# Substitutions in a minibinder against a Pasteurella atlantica protein

The target is the DUF6572 domain-containing protein from Pasteurella atlantica.

Target sequence: MNKNNIVIDFIATNAKTKRTILVILYDLEFDGKNEYLIFLQDKLNSYLHIIETKEIQKYYENTKNNRGYEIRIVFKYMPNEECIKFLDLVKDFLKNEDIEFSYEVFS

Starting binder: MINAVILTEDQLDQFIKVLKKLNKIIVDNAGKLSDEEFEEYEDKELEELEKKGGFSKEQIKELKKKIKKALFERGKKAAQSLAEFFKFIMN

The predicted pose of the binder on its target:
């Protein structure tokens, strides 16, 4: 566990909506083991913690007046069916918390 | 501690397109590019981002680290505490 090493790959601002975009680069290839989904969940929990505590505003003051958050995952490898089901549940949950969620694949 | 690269949304979209291009080059060559050959493609793309995309030299330096991580490294870390998130969603 690395509780002092929270890694956010990119932070961007949607100029139209004023939402802060937090970006995850996810490069793990599924190898049939539980670690794939557990590691992804751990990253998501870390980002949610940062959003909930407003930790971002301590490091990036221009986010202090943002109108909300978006989380975007950029996958190296297409997620498997189990991961897609998980991501759909995450999207529905985050929508209820007024957090936009999306993912895309760059391979 | 938060160590993120700060981009505009347009810059983010441009960088993801660069990741797609570089990944395709690796795949099209069956992963057999030398480090030097890959760096040539990478440098060309990063130069275009700097000259035409409005990226600073500092941003380019950090993006190069992200490219290395995204295309060549594989992170494995033990899960921290996922049970509560799942229980909330699934129940």
């Amino acid at each position: 566990m690395n509780k002092n090493n929270i890694v956010i790959d990119f932070i961007a601002t949607n100029a139209k909506t004023k939402r802060t975009i937090l970006v995850i680069l996810y490069d793990l290839e599924f190898d049939g083991k539980n670690e794939y989904l557990i590691f992804l969940q751990d990253k998501l929990n870390s980002y949610l913690h940062i959003i909930e505590t407003k930790e971002i505003q301590k490091y990036y003051e221009n986010t202090k007046n943002n109108r909300g958050y978006e989380i975007r995952i950029v996958f190296k490898y297409m997620p498997n069916e189990e991961c897609i089901k998980f991501l759909d549940l995450v999207k529905d949950f985050l929508k209820n918390e007024d957090i936009e969620f999306s993912y895309e694949v760059f391979s | 501690m938060i160590n993120a690269v700060i981009l505009t949304e347009d810059q983010l979209d441009q960088f993801i397109k660069v990741l797609k291009k570089l990944n395709k080059i690796i795949v099209d060559n069956a992963g057999k590019l030398s480090d030097e050959e890959f760096e040539e493609y990478e440098d060309k793309e990063l130069e275009e981002l700097e000259k035409k995309g409005g990226f600073s030299k500092e941003q380019i330096k950090e993006l190069k680290k992200k490219i290395k991580k995204a295309l060549f490294e594989r992170g494995k870390k033990a899960a921290q505490s996922l049970a509560e998130f799942f229980k909330f969603i699934m129940n």

All structures and outcomes here are computed, with nothing measured in a laboratory.

## Round 1: Ile2Val + Leu12Asn

Problem: Binder Ile2, in the first strand, packs against target Ile8, Ile50, Glu55, Ile56, Tyr59 and Tyr60. Leu12, in helix 1, meets target Phe10, Val23 and Arg72. What happens when both change?

Solution: Predicted affinity decreases, and no reliable pose emerges. Both substitutions remove hydrophobic bulk, so either could be responsible.

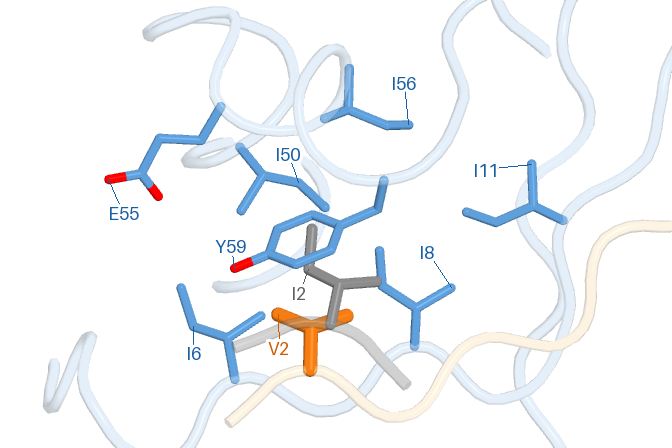
Ile2Val near target Ile8, Ile50 and Tyr59, with the old side chain gray, the new one orange and target residues blue. These views use one predicted model apiece and draw its polar contacts as dashes; some don't hold up in repeat predictions, and the text doesn't count them.

## Round 2: Lys77Gln

Problem: Binder loop residue Lys77 has no stable target contact. Does removing its charge matter?

Solution: Predicted affinity is essentially unchanged, although glutamine reaches target Phe39. The baseline stays.

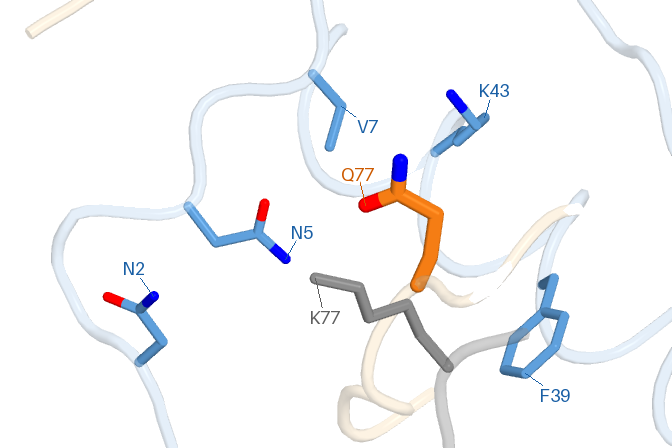
Lys77Gln near target Phe39 and Lys43.

## Round 3: Asn23Leu + Lys66Tyr

Problem: Binder Asn23, in helix 1, touches target Phe106 and Ser107. Lys66, in helix 3, lies against target Phe10 and forms a salt bridge with Asp9. How do leucine and tyrosine fare?

Solution: The pair is predicted to impair binding and leaves the pose uncertain. Losing the salt bridge is plausibly costly, but neither substitution is tested alone.

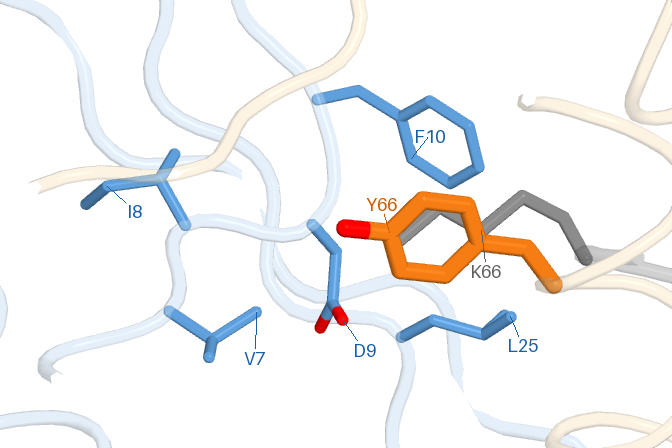
Lys66Tyr near target Asp9 and Phe10.

## Round 4: Asn23Gln + Arg74Tyr

Problem: Binder Asn23 contacts target Phe106 and Ser107, while loop residue Arg74 grazes target Glu29. What do a longer amide and an aromatic ring do?

Solution: Predicted affinity decreases, with no dependable pose. Position 23 may prefer a short side chain, though Arg74Tyr could equally be the cause.

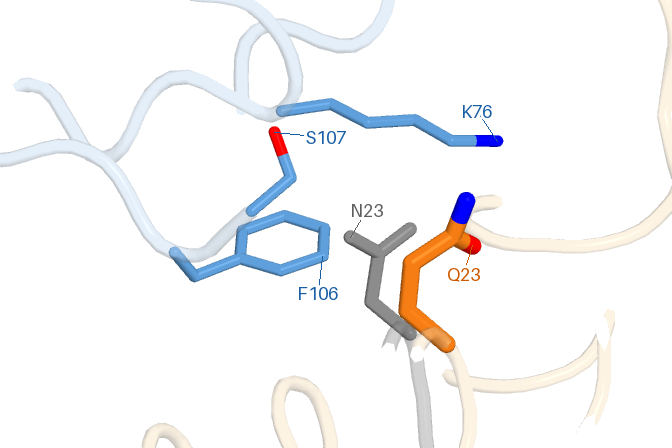
Asn23Gln near target Phe106 and Ser107.

## Round 5: Lys66Phe + Leu71Trp

Problem: In binder helix 3, Lys66 pairs with target Asp9. Leu71 touches target Phe106 and hydrogen-bonds through its backbone to Lys76. How do aromatics compare?

Solution: They are predicted to impair binding, and placement becomes uncertain. As in round 3, position 66 loses its charge, but tryptophan might also crowd the interface.

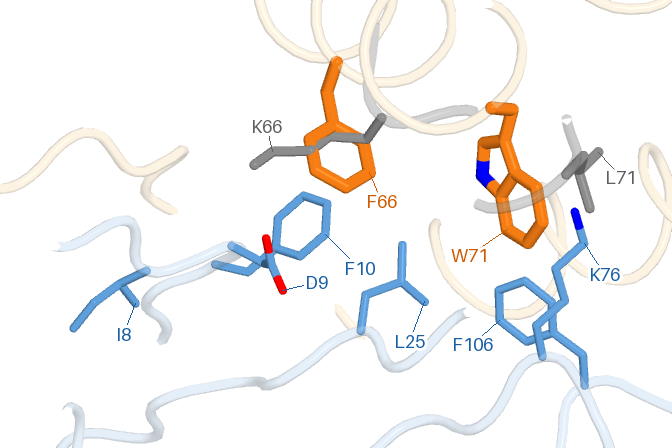
Lys66Phe + Leu71Trp near target Asp9, Phe10 and Phe106.

## Round 6: Ile6Leu + Phe88His

Problem: Binder Ile6, in the second strand, rests on target Tyr60. Phe88, in helix 4, has no consistent partner. What is the combined effect?

Solution: Predicted affinity holds level, and the baseline stays. Leu6 adds target Ile11, His88 meets target Asn45, and binder Phe85 reaches target Gln41 and Leu44, all without evident benefit.

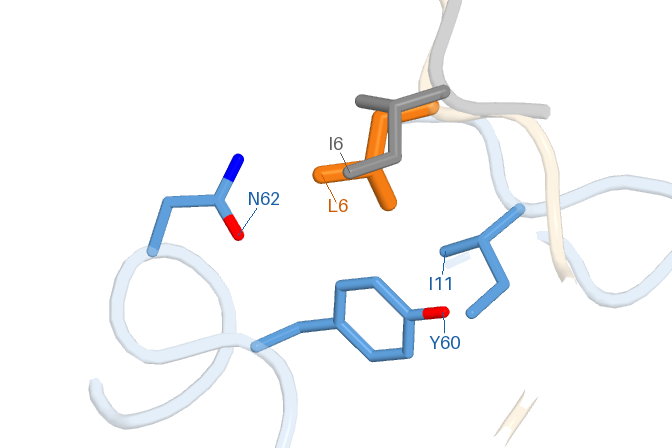
Ile6Leu near target Ile11 and Tyr60.

## Round 7: Met1Asp

Problem: The binder's terminal Met1 brushes target Asn4, Ile6 and Tyr59. What does an acid do here?

Solution: Predicted affinity hardly moves, so the substitution is dropped. Asp1 remains peripheral, and gains elsewhere may offset losses at binder Ile2 and Ala4.

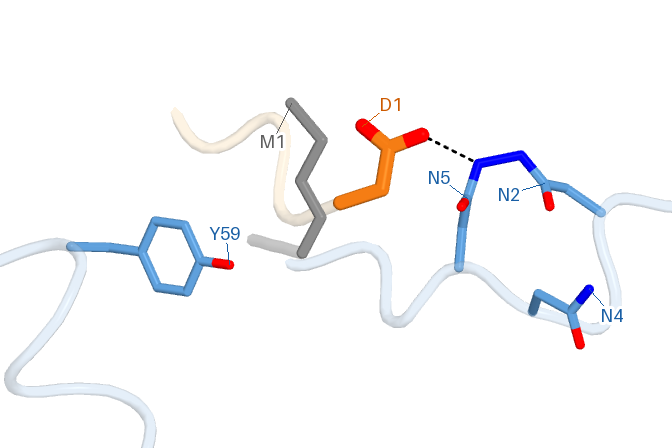
Met1Asp near target Asn4 and Tyr59.

## Round 8: Ala4Trp + Lys69Arg

Problem: Binder Ala4, between the strands, sits against target Ile8, Phe10 and Ile11, its backbone bonding to Tyr60. Lys69, in helix 3, skims target Asp9 and Asp27. What follows from enlarging both?

Solution: Predicted affinity decreases, and no trustworthy pose remains. Tryptophan may be too large for alanine's niche, though this round cannot separate the substitutions.

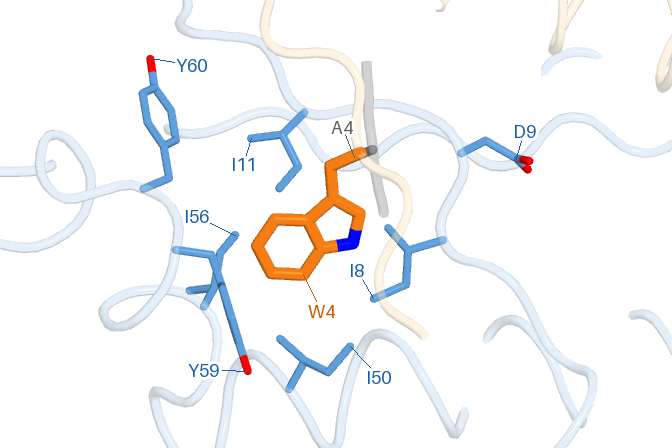
Ala4Trp near target Ile8, Ile11 and Tyr60.

## Round 9: Ala70Val

Problem: Binder Ala70, in helix 3, touches target Phe106 and makes a backbone hydrogen bond to Lys76. How does valine compare?

Solution: Predicted affinity stays about the same, and alanine remains. Valine adds target Leu25 and strand pairing extends, but binder Ala4 loses target Phe10 and binder Asn23 loses target Ser107.

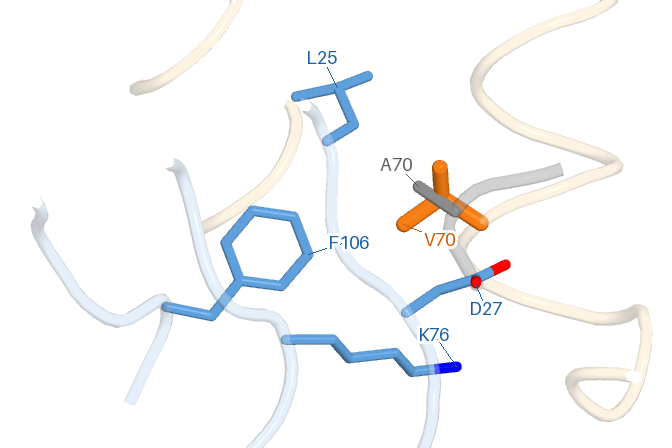
Ala70Val near target Leu25 and Phe106.

## Round 10: Lys69Arg + Ser81Leu

Problem: Binder Lys69 only grazes target Asp9 and Asp27, and Ser81, in helix 4, has no lasting contact. What do arginine and leucine change?

Solution: The pair is predicted to improve binding and becomes the baseline. Arg69 forms a salt bridge with target Asp9, packs against Leu25 and hydrogen-bonds to its backbone, despite the target's positive Lys43 nearby. Leu81 meets target Phe39. Either the polar network or the hydrophobic packing could explain the gain, and tolerance of Arg69 casts suspicion on Trp4 in round 8.

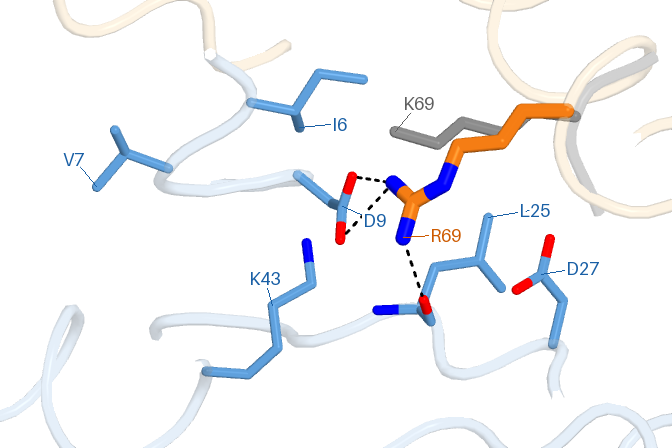
Lys69Arg near target Asp9, Leu25 and Lys43.

## Round 11: Lys20Glu

Problem: Binder Lys20, in helix 1, lies against target Phe106. What does reversing its charge do?

Solution: Predicted affinity decreases sharply, leaving no credible pose. Glutamate may be repelled by target Glu104, which pairs with Lys20 in the starting model.

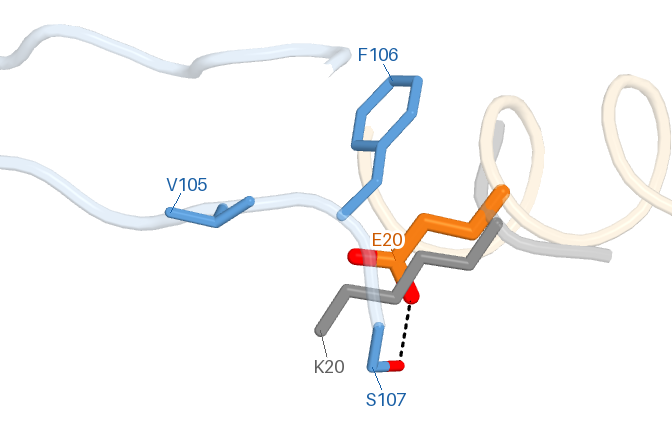
Lys20Glu near target Phe106 and Ser107.

## Round 12: Glu9Gln

Problem: Binder Glu9, in helix 1, touches target Ile21 and forms a salt bridge with Arg72. How does its neutral counterpart fare?

Solution: Predicted affinity is little changed, and the baseline stays. Glutamine contacts target Asn14 and Ile21 without the salt bridge, which therefore seems dispensable.

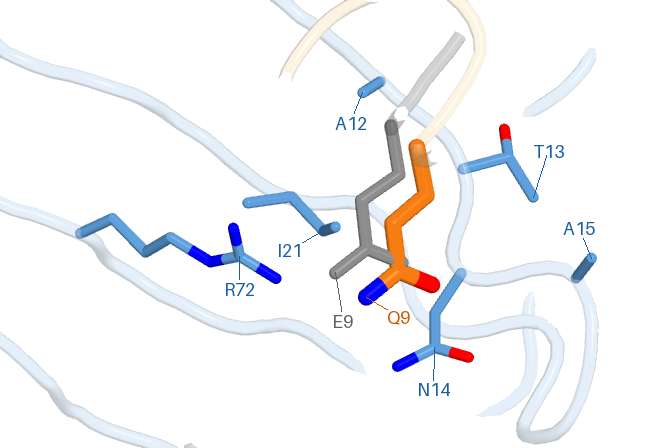
Glu9Gln near target Asn14, Ile21 and Arg72.

## Round 13: Asn3Thr

Problem: Binder Asn3, in the first strand, makes glancing contact with target Ile8 and Tyr60. What does threonine do?

Solution: Predicted affinity increases, giving a new baseline. Thr3 pairs backbone to backbone with target Ile6 and Ile8, and binder Met1 also bonds to target Ile6. Beta-branched threonine favors strands and probably steadies this pairing.

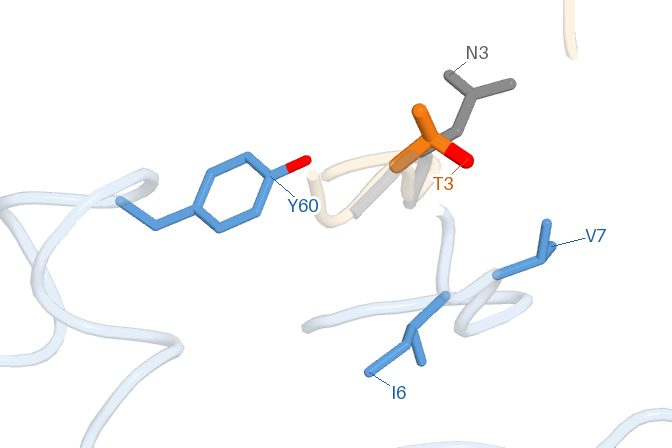
Asn3Thr near target Ile6 and Val7.

## Round 14: Ala70Val

Problem: Binder Ala70 still contacts target Phe106 and Lys76. What does valine do now that Thr3, Arg69 and Leu81 are present?

Solution: Predicted affinity increases substantially, and valine joins the baseline. It keeps alanine's contacts and adds target Leu25 and Asp27, probably filling spare room, although binder Asp13 loses its salt bridge with target Arg72. The contrast with round 9 suggests that the benefit depends on the intervening substitutions, perhaps neighboring Arg69.

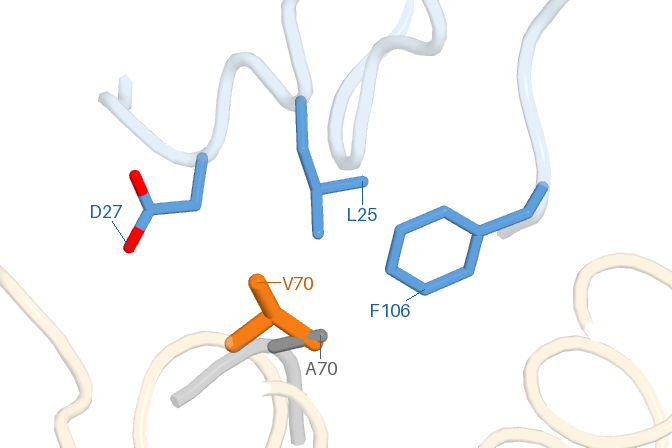
Ala70Val near target Leu25, Asp27 and Phe106.

## Round 15: Ala4Val + Val70Ser

Problem: Binder Ala4 contacts target Ile8, Ile11 and Tyr60, while Val70 packs against target Leu25, Asp27 and Phe106. What if the first grows and the second turns polar?

Solution: The pair is predicted to impair binding severely, with no convincing pose. Serine presumably forfeits hydrophobic packing and valine may crowd position 4, but their shares are unknown.

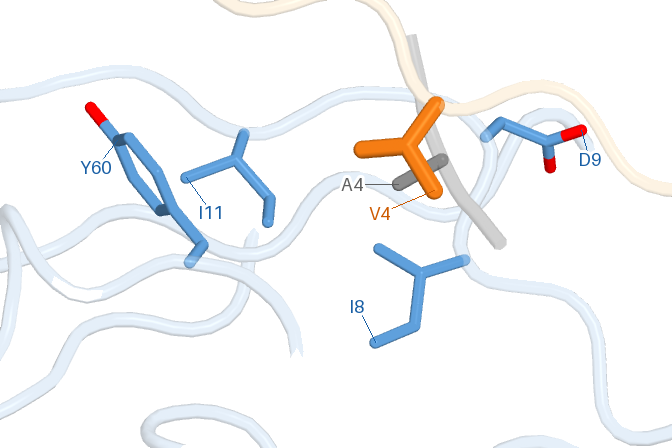
Ala4Val near target Ile8, Ile11 and Tyr60.

## Round 16: Lys77Gln

Problem: Binder Lys77 now forms a salt bridge with target Glu29 and touches Asp31. What does glutamine do in this setting?

Solution: Predicted affinity decreases, so lysine stays. Gln77 finds no stable partner. Unlike in round 2, there is a salt bridge to lose, which likely explains the difference.

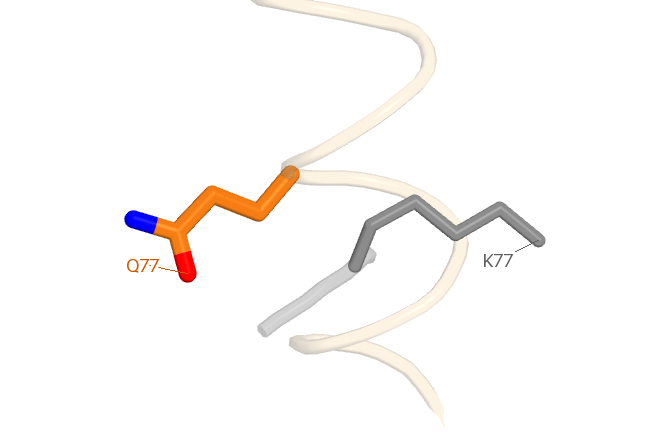
Lys77Gln, with the old binder laid onto the new pose and no target residue close enough to draw.

## Round 17: Phe85Arg + Lys87Ala

Problem: Neither Phe85 nor Lys87, in binder helix 4, consistently touches the target. Does replacing them matter?

Solution: The substitutions are predicted to improve binding, and both are kept. Arg85 lies against target Phe39 and forms a salt bridge with Asp42, while Ala87 has no steady contact. Arginine is the likelier contributor, though it is not tested alone.

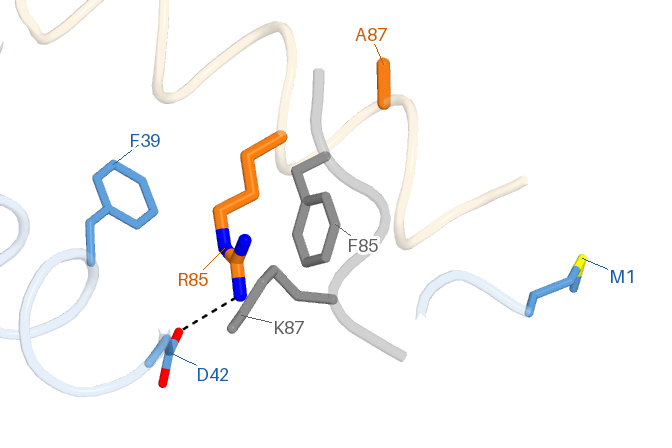
Phe85Arg + Lys87Ala with target Phe39 and Asp42.

## Round 18: Ile16Val

Problem: Binder Ile16, in helix 1, packs against target Val74 and Glu104. What does trimming it do?

Solution: Predicted affinity is about the same, and isoleucine stays. Valine keeps only target Val74, suggesting that the Glu104 contact adds little.

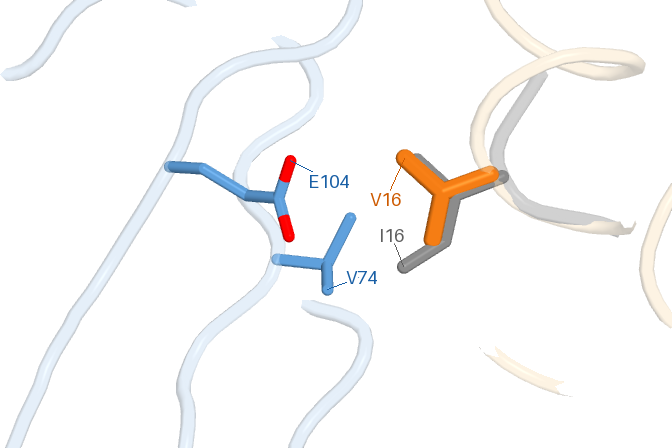
Ile16Val near target Val74 and Glu104.

## What the target asks of a binder

The best design comes from round 17 and carries Asn3Thr + Lys69Arg + Ala70Val + Ser81Leu + Phe85Arg + Lys87Ala. It is predicted to bind far better than the start, with a confidently modelled interface.

Final binder: MITAVILTEDQLDQFIKVLKKLNKIIVDNAGKLSDEEFEEYEDKELEELEKKGGFSKEQIKELKKKIKRVLFERGKKAAQLLAERFAFIMN

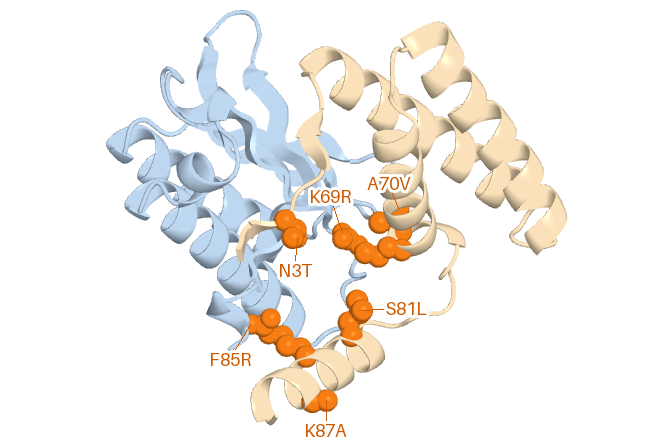
The final complex, with the target pale blue, the binder pale orange and side chains that differ from the start as orange spheres.

The predictions favor binder residues 1 to 7 pairing with the target's backbone from Asn4 to Ile11, with strand-forming threonine at 3. The models place hydrophobic binder Ile2 against target Ile8, Ile50 and Tyr59, and binder Leu7, Leu12, Phe15 and Leu63 around target Phe10. Target Phe106 is met by binder Leu19, Leu71 and Val70, whose compact nonpolar side chain also reaches target Leu25 in the improved baseline.

Positive side chains suit the target's acids: binder Lys66 and Arg69 at Asp9, Arg85 at Asp42 and, in some models, Lys77 at Glu29.

The predictions argue most clearly against an acid at binder position 20, and against removing the charge at 77 once it has a partner. On the weaker evidence of paired substitutions, they also discourage enlarging Ala4, replacing Asn23, putting aromatics at 66, and placing polar residues at 12 or 70.